Mutations in an antibody Fv against a Mycobacteriaceae ribonuclease

The target is a ribonuclease from Mycobacteriaceae: MRMLMATALMCGLIVGCTPAGECSLAKLPPEVAATVDLIEAGGPFPHPRNDGTTFGNYEGRLPAHERGYYREYTVPTPGLRHRGTRRIVAGGDPPDFYYTDDHYESFCQIGIA

The starting Fv, numbered sequentially along each chain, is: VH: QVQLQQSGSEMARPGASVKLPCKASGDSFDGINLHWVKQRHGHGPEWIGNIVAVLNFYNYAEKFKNKVTLTVDRSSRTVYMHLSRLTSEDSAVYYCTRPKKYRSLAYWGQGTSLTVSS VL: DILMTQTPLSLPVSLGDQASISCRSSQNLLRSGGHNSLEWYLQRPGQSPKLLIYKASRRVSGVPDRFSGSGSGTDFTLKISRVEAEDLGIYYCFQDYSTTFTFGGGTKLEIK

A model of the two together, with the target as the first chain:
Amino acid sequence: MRMLMATALMCGLIVGCTPAGECSLAKLPPEVAATVDLIEAGGPFPHPRNDGTTFGNYEGRLPAHERGYYREYTVPTPGLRHRGTRRIVAGGDPPDFYYTDDHYESFCQIGIA
Amino acid sequence: QVQLQQSGSEMARPGASVKLPCKASGDSFDGINLHWVKQRHGHGPEWIGNIVAVLNFYNYAEKFKNKVTLTVDRSSRTVYMHLSRLTSEDSAVYYCTRPKKYRSLAYWGQGTSLTVSS
Amino acid sequence: DILMTQTPLSLPVSLGDQASISCRSSQNLLRSGGHNSLEWYLQRPGQSPKLLIYKASRRVSGVPDRFSGSGSGTDFTLKISRVEAEDLGIYYCFQDYSTTFTFGGGTKLEIK
Repeated sequence: MRMLMATALMCGLIVGCTPAGECSLAKLPPEVAATVDLIEAGGPFPHPRNDGTTFGNYEGRLPAHERGYYREYTVPTPGLRHRGTRRIVAGGDPPDFYYTDDHYESFCQIGIA
Repeated sequence: QVQLQQSGSEMARPGASVKLPCKASGDSFDGINLHWVKQRHGHGPEWIGNIVAVLNFYNYAEKFKNKVTLTVDRSSRTVYMHLSRLTSEDSAVYYCTRPKKYRSLAYWGQGTSLTVSS
Repeated sequence: DILMTQTPLSLPVSLGDQASISCRSSQNLLRSGGHNSLEWYLQRPGQSPKLLIYKASRRVSGVPDRFSGSGSGTDFTLKISRVEAEDLGIYYCFQDYSTTFTFGGGTKLEIK
């Protein structure tokens, strides 16, 4: 949605609207920052069959883009034998990074480090 | 500015095990991505594997999966490469190295010379 | 595993000569972003390998512009326009395309 109006300033019809959630690497688990570093390095990744594969964004929780724009990456959870629910989705060049700890149900955009 | 400190030389007997340290210093982050490379005298280097300790991620070349184990002491910022069941083929210089940006191995330790002999 | 083949194995030169070193990979190293996952390293006698070129053609800061890398896909070349004494040693190409990495066998640049 977005935008409806060409009003250069609107939030016009919705009083009190706020930007979507941002998060700071400093306040996230240390595994998040290490995973961002791997993404920027291009790997290798802990789960090579899953990491770097296309994220479809079918639920529309992230800004809309063509197929293949978003890639998903596992953020390891200490102590789990499986991939868990933590992910980073990256898109663009340079990439924007979005973090989820609930298996894509909600995201925060990782702010400037 | 990242410095990788290795021991200079190590000696061991065939059949024994050895533990080679690589200590990171400087402005490196605790989630360091550290790689190891083997180079026998007169031969080209061979990539052994890498560790990202904060992710509990250990990645080894197939040739080394049953020879090498990587461990970390995060408090001392030291990675150890354990070599087991040593033979004369394990006599080599072992480098630790890491990327700065991209996968390229930009920072290198001075190498540890391992000699395996009776 | 991706095999990396270098030619020649030994390259004798006089100082001031142009030198050209070839590297061929068994698989395509070009990533979807348009960059090749290939590096060149120089190892001088008694020293650790030193990274010279990354992404096939990008010089590391401080590497003289007489070094140039070129090529794409499976065929790559390192050229030295005017060889100096500090350039002598063994050159290795290196792929970091896959989950495991490999070096080429090396090319020794030495005085005639």

Every statement about binding rests on a predicted interface score, and the structures too are computed rather than measured.

Heavy-chain R103N, in CDR-H3, is predicted to boost binding greatly. The arginine lies against target G42 and G43 and hydrogen-bonds to the backbone of A41 and G42, whereas the asparagine makes no lasting contact. Instead, heavy-chain K101 gains a salt bridge to target E40 and a backbone hydrogen bond to A41, and heavy-chain Y102 meets E40. The benefit may therefore come from a reseated loop. This mutant becomes the template for further mutation.

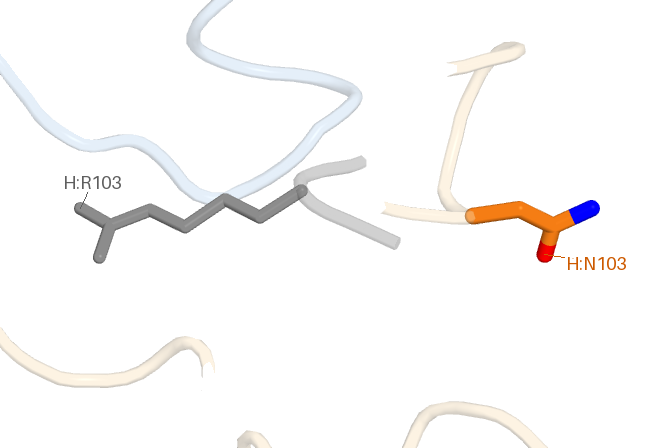
Heavy-chain R103N, with the old binder laid onto the new pose, the old side chain gray and the new one orange; target residues, otherwise blue, are too distant to appear. Only one of the repeated predictions is pictured each time, with dashes for its possible hydrogen bonds; the description keeps to bonds found in a majority of the models.

Light-chain T100P, in CDR-L3, gives a far better predicted binder. Neither residue touches the target steadily. Light-chain T99 shifts from target P48 to P44, and heavy-chain K101 loses its bonds to E40 and A41. These contacts do not explain the gain, although proline may hold the loop in a favorable shape. The mutation is kept.

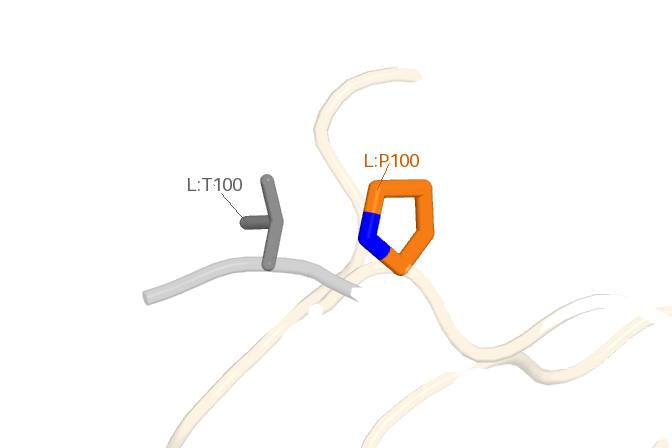
Light-chain T100P, with no target residue near enough to draw.

Heavy-chain N103I leaves predicted binding about the same. In the current template the asparagine hydrogen-bonds to the backbone of target G43. Isoleucine loses this bond while heavy-chain K101 comes against target E40, so the bond seems dispensable or easily offset. The template keeps N103.

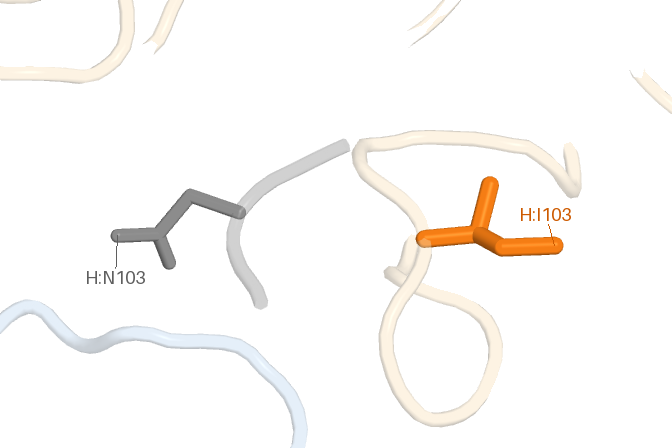
Heavy-chain N103I, with the old binder laid onto the new pose and no target residue in range.

Heavy-chain L55Y, in CDR-H2, is expected to hurt badly. Leucine sits among target E31, A34, L38 and P76. Tyrosine keeps these neighbors and adds P46, while heavy-chain V52 and N59 reach target L38 and P44, respectively. The added contacts do not account for the loss, but the larger, more polar ring may fit this largely nonpolar patch poorly. Leucine stays.

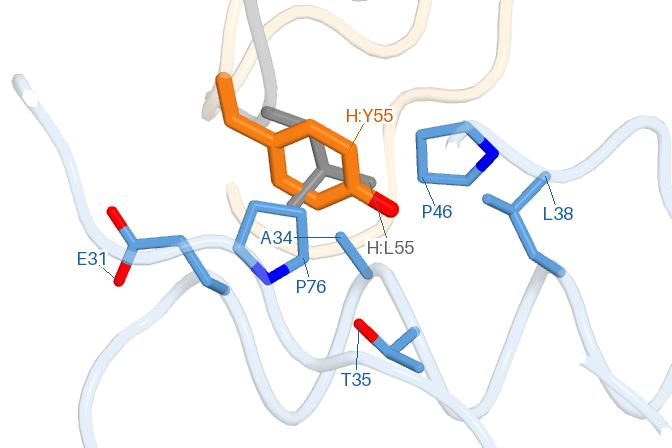
Heavy-chain L55Y among target E31, A34, T35, L38, P46 and P76.

The mutant combining heavy-chain G31T with light-chain D96N and F101W is predicted to bind more tightly. Threonine rests on target P30 and A34, where glycine has no stable contact, and asparagine newly grazes A41 and G42. Tryptophan covers target G43 and P44, plausibly suiting this exposed backbone and proline ring better than phenylalanine, which only brushes P44. Heavy-chain K101 also recovers its bonds to target E40 and A41, and heavy-chain Y102 reaches P95. No single mutation can be credited, and all three enter the template.

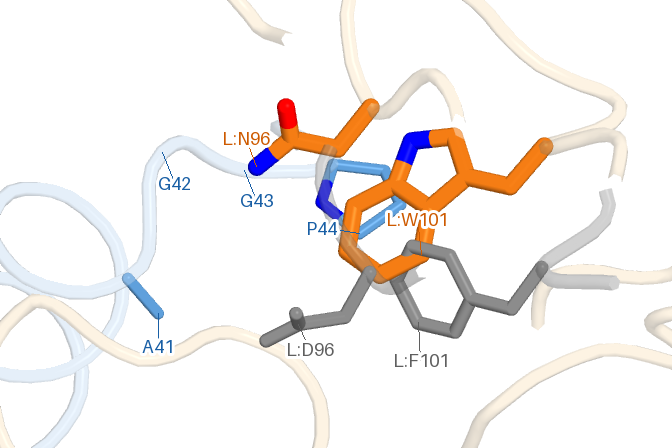
Light-chain F101W and D96N beside target A41, G42, G43 and P44.

Together, light-chain R31H, S32G and R58Y make little difference to the score. They remove, in order, a glancing contact with target G42, a hydrogen bond to R71 and a salt bridge to D93. These interactions appear to contribute little, unless the mutations offset one another. None is adopted.

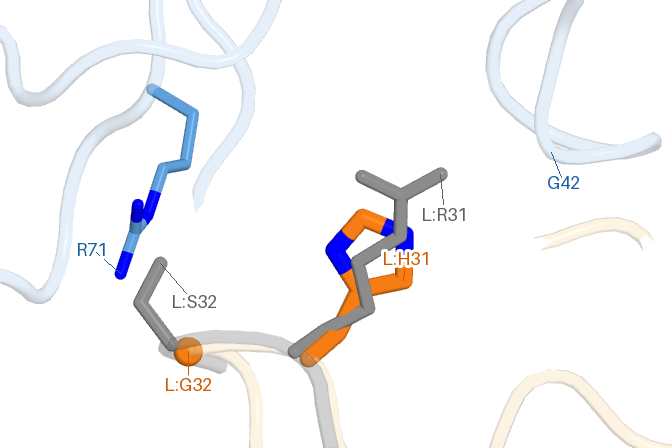
Light-chain S32G and R31H near target G42 and R71.

Heavy-chain A53P with light-chain H35N and T99D is superior by the score. Heavy-chain position 53 has no steady target contact before or after. Light-chain N35 forms a hydrogen bond to target D93 that histidine lacks, while light-chain D99 touches P44 more lightly than threonine does. Heavy-chain S104 gains a hydrogen bond to the target A41 backbone. The new bonds or a stiffer CDR-H2 could be responsible, but the effects are not separated. All three mutations are carried forward.

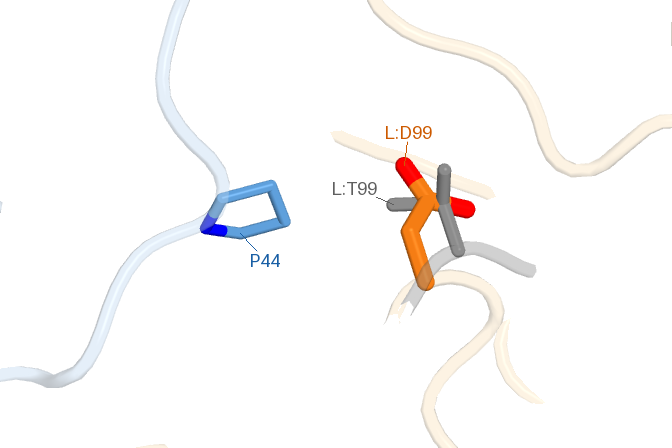
Light-chain T99D next to target P44.

Heavy-chain P99R, Y102F and S104L are jointly predicted to diminish binding. Arginine gives up the proline's contact with target A41, phenylalanine keeps E40 but loses P95, and leucine cannot make the serine's hydrogen bond to A41. The salt bridge from heavy-chain K101 to target E40 also disappears. CDR-H3 seems to hold the end of the target helix less well, and the template is retained.

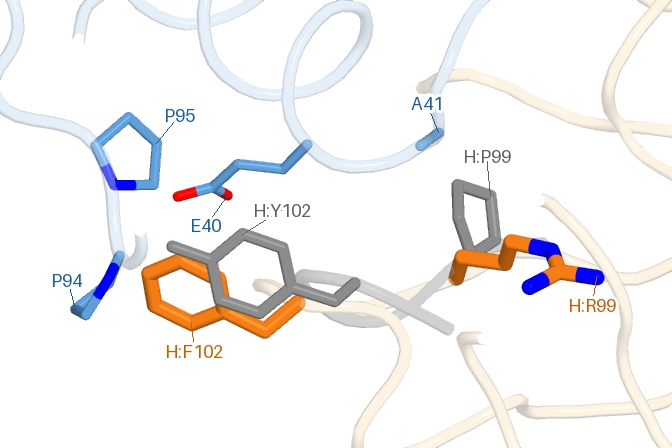
Heavy-chain Y102F and P99R with target E40, A41, P94 and P95.

Heavy-chain Y102H scores about level with the template. Tyrosine lies against target E40 and P95, whereas histidine only skims E40. The heavy-chain K101 salt bridge and S104 hydrogen bond are lost too, which suggests that their loss alone does not explain the preceding result. Tyrosine remains.

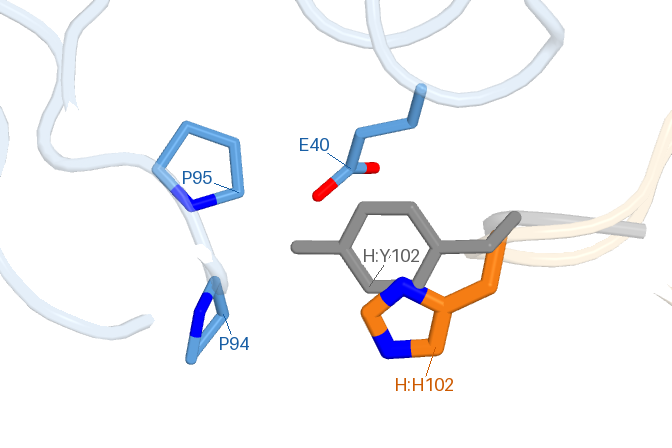
Heavy-chain Y102H near target E40, P94 and P95.

Heavy-chain L55R and Y102H with light-chain D99E yield a far poorer predicted binder. The mutant cannot be placed reliably on the target, so its contacts are unknown. Since Y102H alone is neutral and light-chain D99 scarcely meets target P44, suspicion falls on L55R, which puts a long, charged side chain where leucine fits against target E31, A34 and P76. The set is discarded.

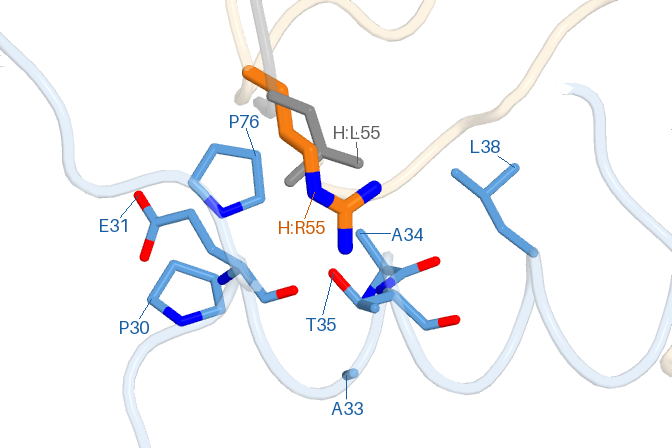
Heavy-chain L55R, laid onto the earlier design's pose, with target P30, E31, A33, A34, T35, L38 and P76.

Heavy-chain Y102N is expected neither to help nor to hurt. The ring's packing against target E40 and P95 gives way to a backbone-to-backbone hydrogen bond with E40, and the heavy-chain K101 salt bridge and S104 hydrogen bond again drop out. An aromatic ring thus seems unnecessary here. The template is unchanged.

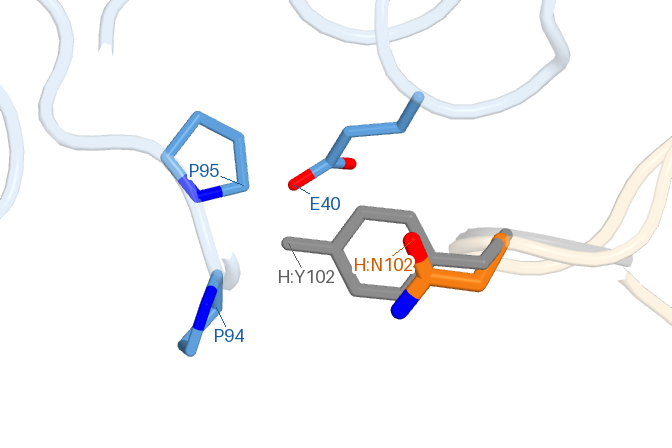
Heavy-chain Y102N beside target E40, P94 and P95.

Light-chain D99S has no appreciable effect on predicted binding. Serine settles against target P44, which aspartate only grazes, but neither the closer contact nor removal of the charge appears to matter much. Aspartate is retained.

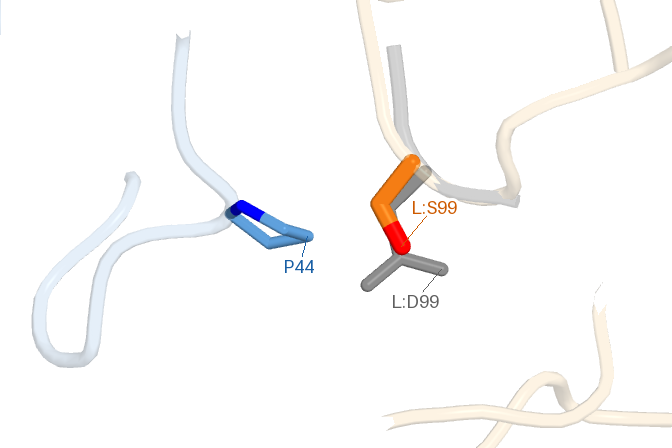
Light-chain D99S next to target P44.

With heavy-chain L55N and light-chain R58H and W101T, the Fv is predicted to bind much more weakly. No dependable bound arrangement emerges. In the template, the leucine contacts target E31, A34 and P76, the arginine pairs with D93, and the tryptophan covers G43 and P44. Replacing two hydrophobic side chains with small polar ones is a likely cause, since an earlier mutant tolerates losing the arginine, but no mutation is isolated. None is kept.

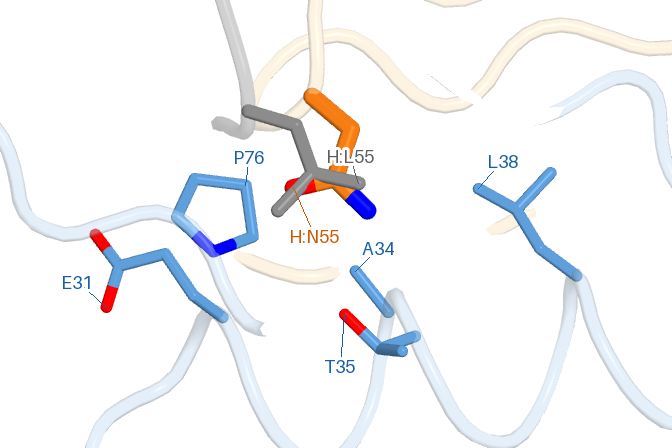
Heavy-chain L55N among target E31, A34, T35, L38 and P76.

Heavy-chain T31V is an equivalent predicted binder. Both side chains rest on target P30 and A34, suggesting that their shared branched shape matters more than the hydroxyl. The template keeps threonine.

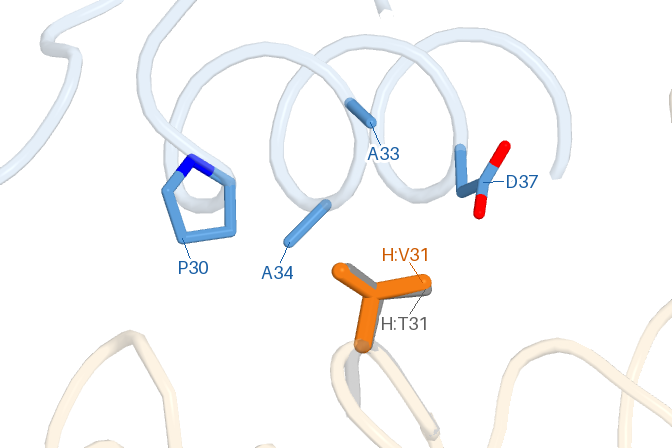
Heavy-chain T31V with target P30, A33, A34 and D37.

Heavy-chain F57R is far inferior by the score. Phenylalanine spans target P44, F45 and P46, while arginine reaches only P46. A flexible, charged side chain is probably a poor substitute for an aromatic face against these nonpolar rings. The mutation is dropped.

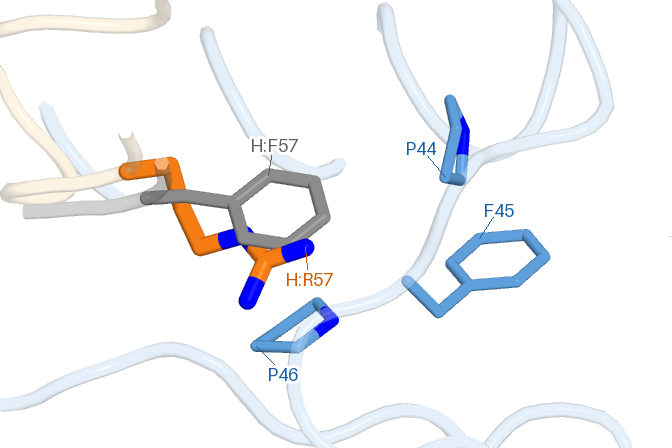
Heavy-chain F57R against target P44, F45 and P46.

Light-chain N96M leaves the prediction essentially unchanged. The asparagine's hydrogen bond to the target A41 backbone is exchanged for methionine packing against G42, and heavy-chain S104 also loses its bond to A41. The new packing may compensate, or these bonds may count for little. Asparagine stays.

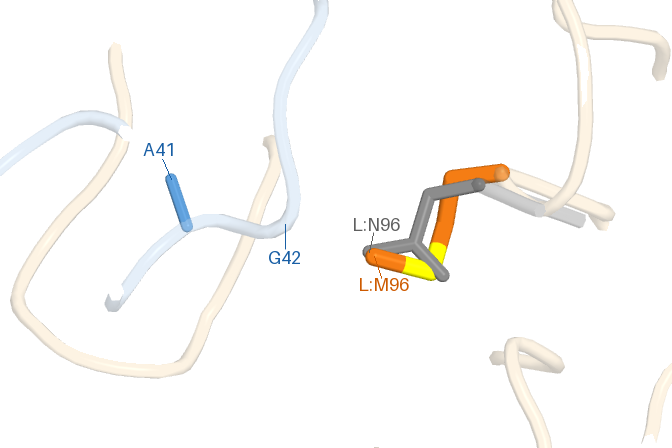
Light-chain N96M beside target A41 and G42.

The best design carries heavy-chain G31T, A53P and R103N and light-chain H35N, D96N, T99D, T100P and F101W. It is a far better predicted binder than the starting Fv, and its interface is modelled with confidence.

Its sequence is: VH: QVQLQQSGSEMARPGASVKLPCKASGDSFDTINLHWVKQRHGHGPEWIGNIVPVLNFYNYAEKFKNKVTLTVDRSSRTVYMHLSRLTSEDSAVYYCTRPKKYNSLAYWGQGTSLTVSS VL: DILMTQTPLSLPVSLGDQASISCRSSQNLLRSGGNNSLEWYLQRPGQSPKLLIYKASRRVSGVPDRFSGSGSGTDFTLKISRVEAEDLGIYYCFQNYSDPWTFGGGTKLEIK

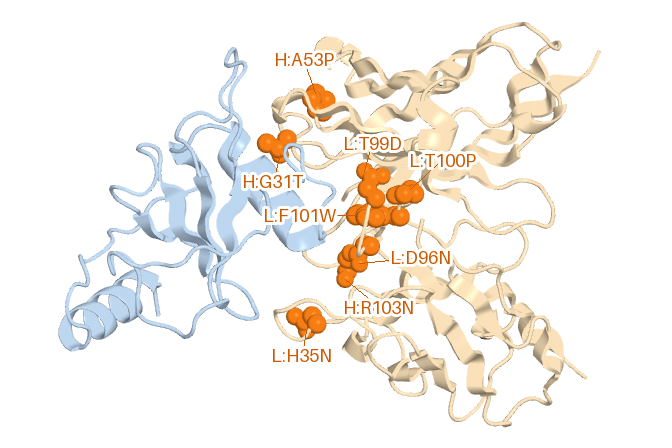
The final complex, with the target pale blue, the binder pale orange and side chains that differ from the start as orange spheres.

The predictions chiefly favor well-fitted hydrophobic contacts from CDR-H2: leucine at heavy-chain 55 against target E31, A34 and P76, and phenylalanine at heavy-chain 57 across target P44 to P46. Tryptophan at light-chain 101 over target G43 and P44, and a small branched residue at heavy-chain 31 on target P30 and A34, extend this surface, although their gain is seen only in combination. Proline at light-chain 100 and asparagine or isoleucine in place of arginine at heavy-chain 103 are strongly favored, perhaps through loop shape.

Polar contacts appear more forgiving. Heavy-chain K101 and S104 and light-chain N96 engage target E40 or A41, and light-chain N35, K55 and R58 engage target D93, yet several of these bonds can go at little predicted cost. Heavy-chain 102 and light-chain 96 and 99 accept other side chains. The predictions argue against tyrosine, and probably charged or small polar residues, at heavy-chain 55, against arginine at heavy-chain 57, and against combining heavy-chain P99R, Y102F and S104L.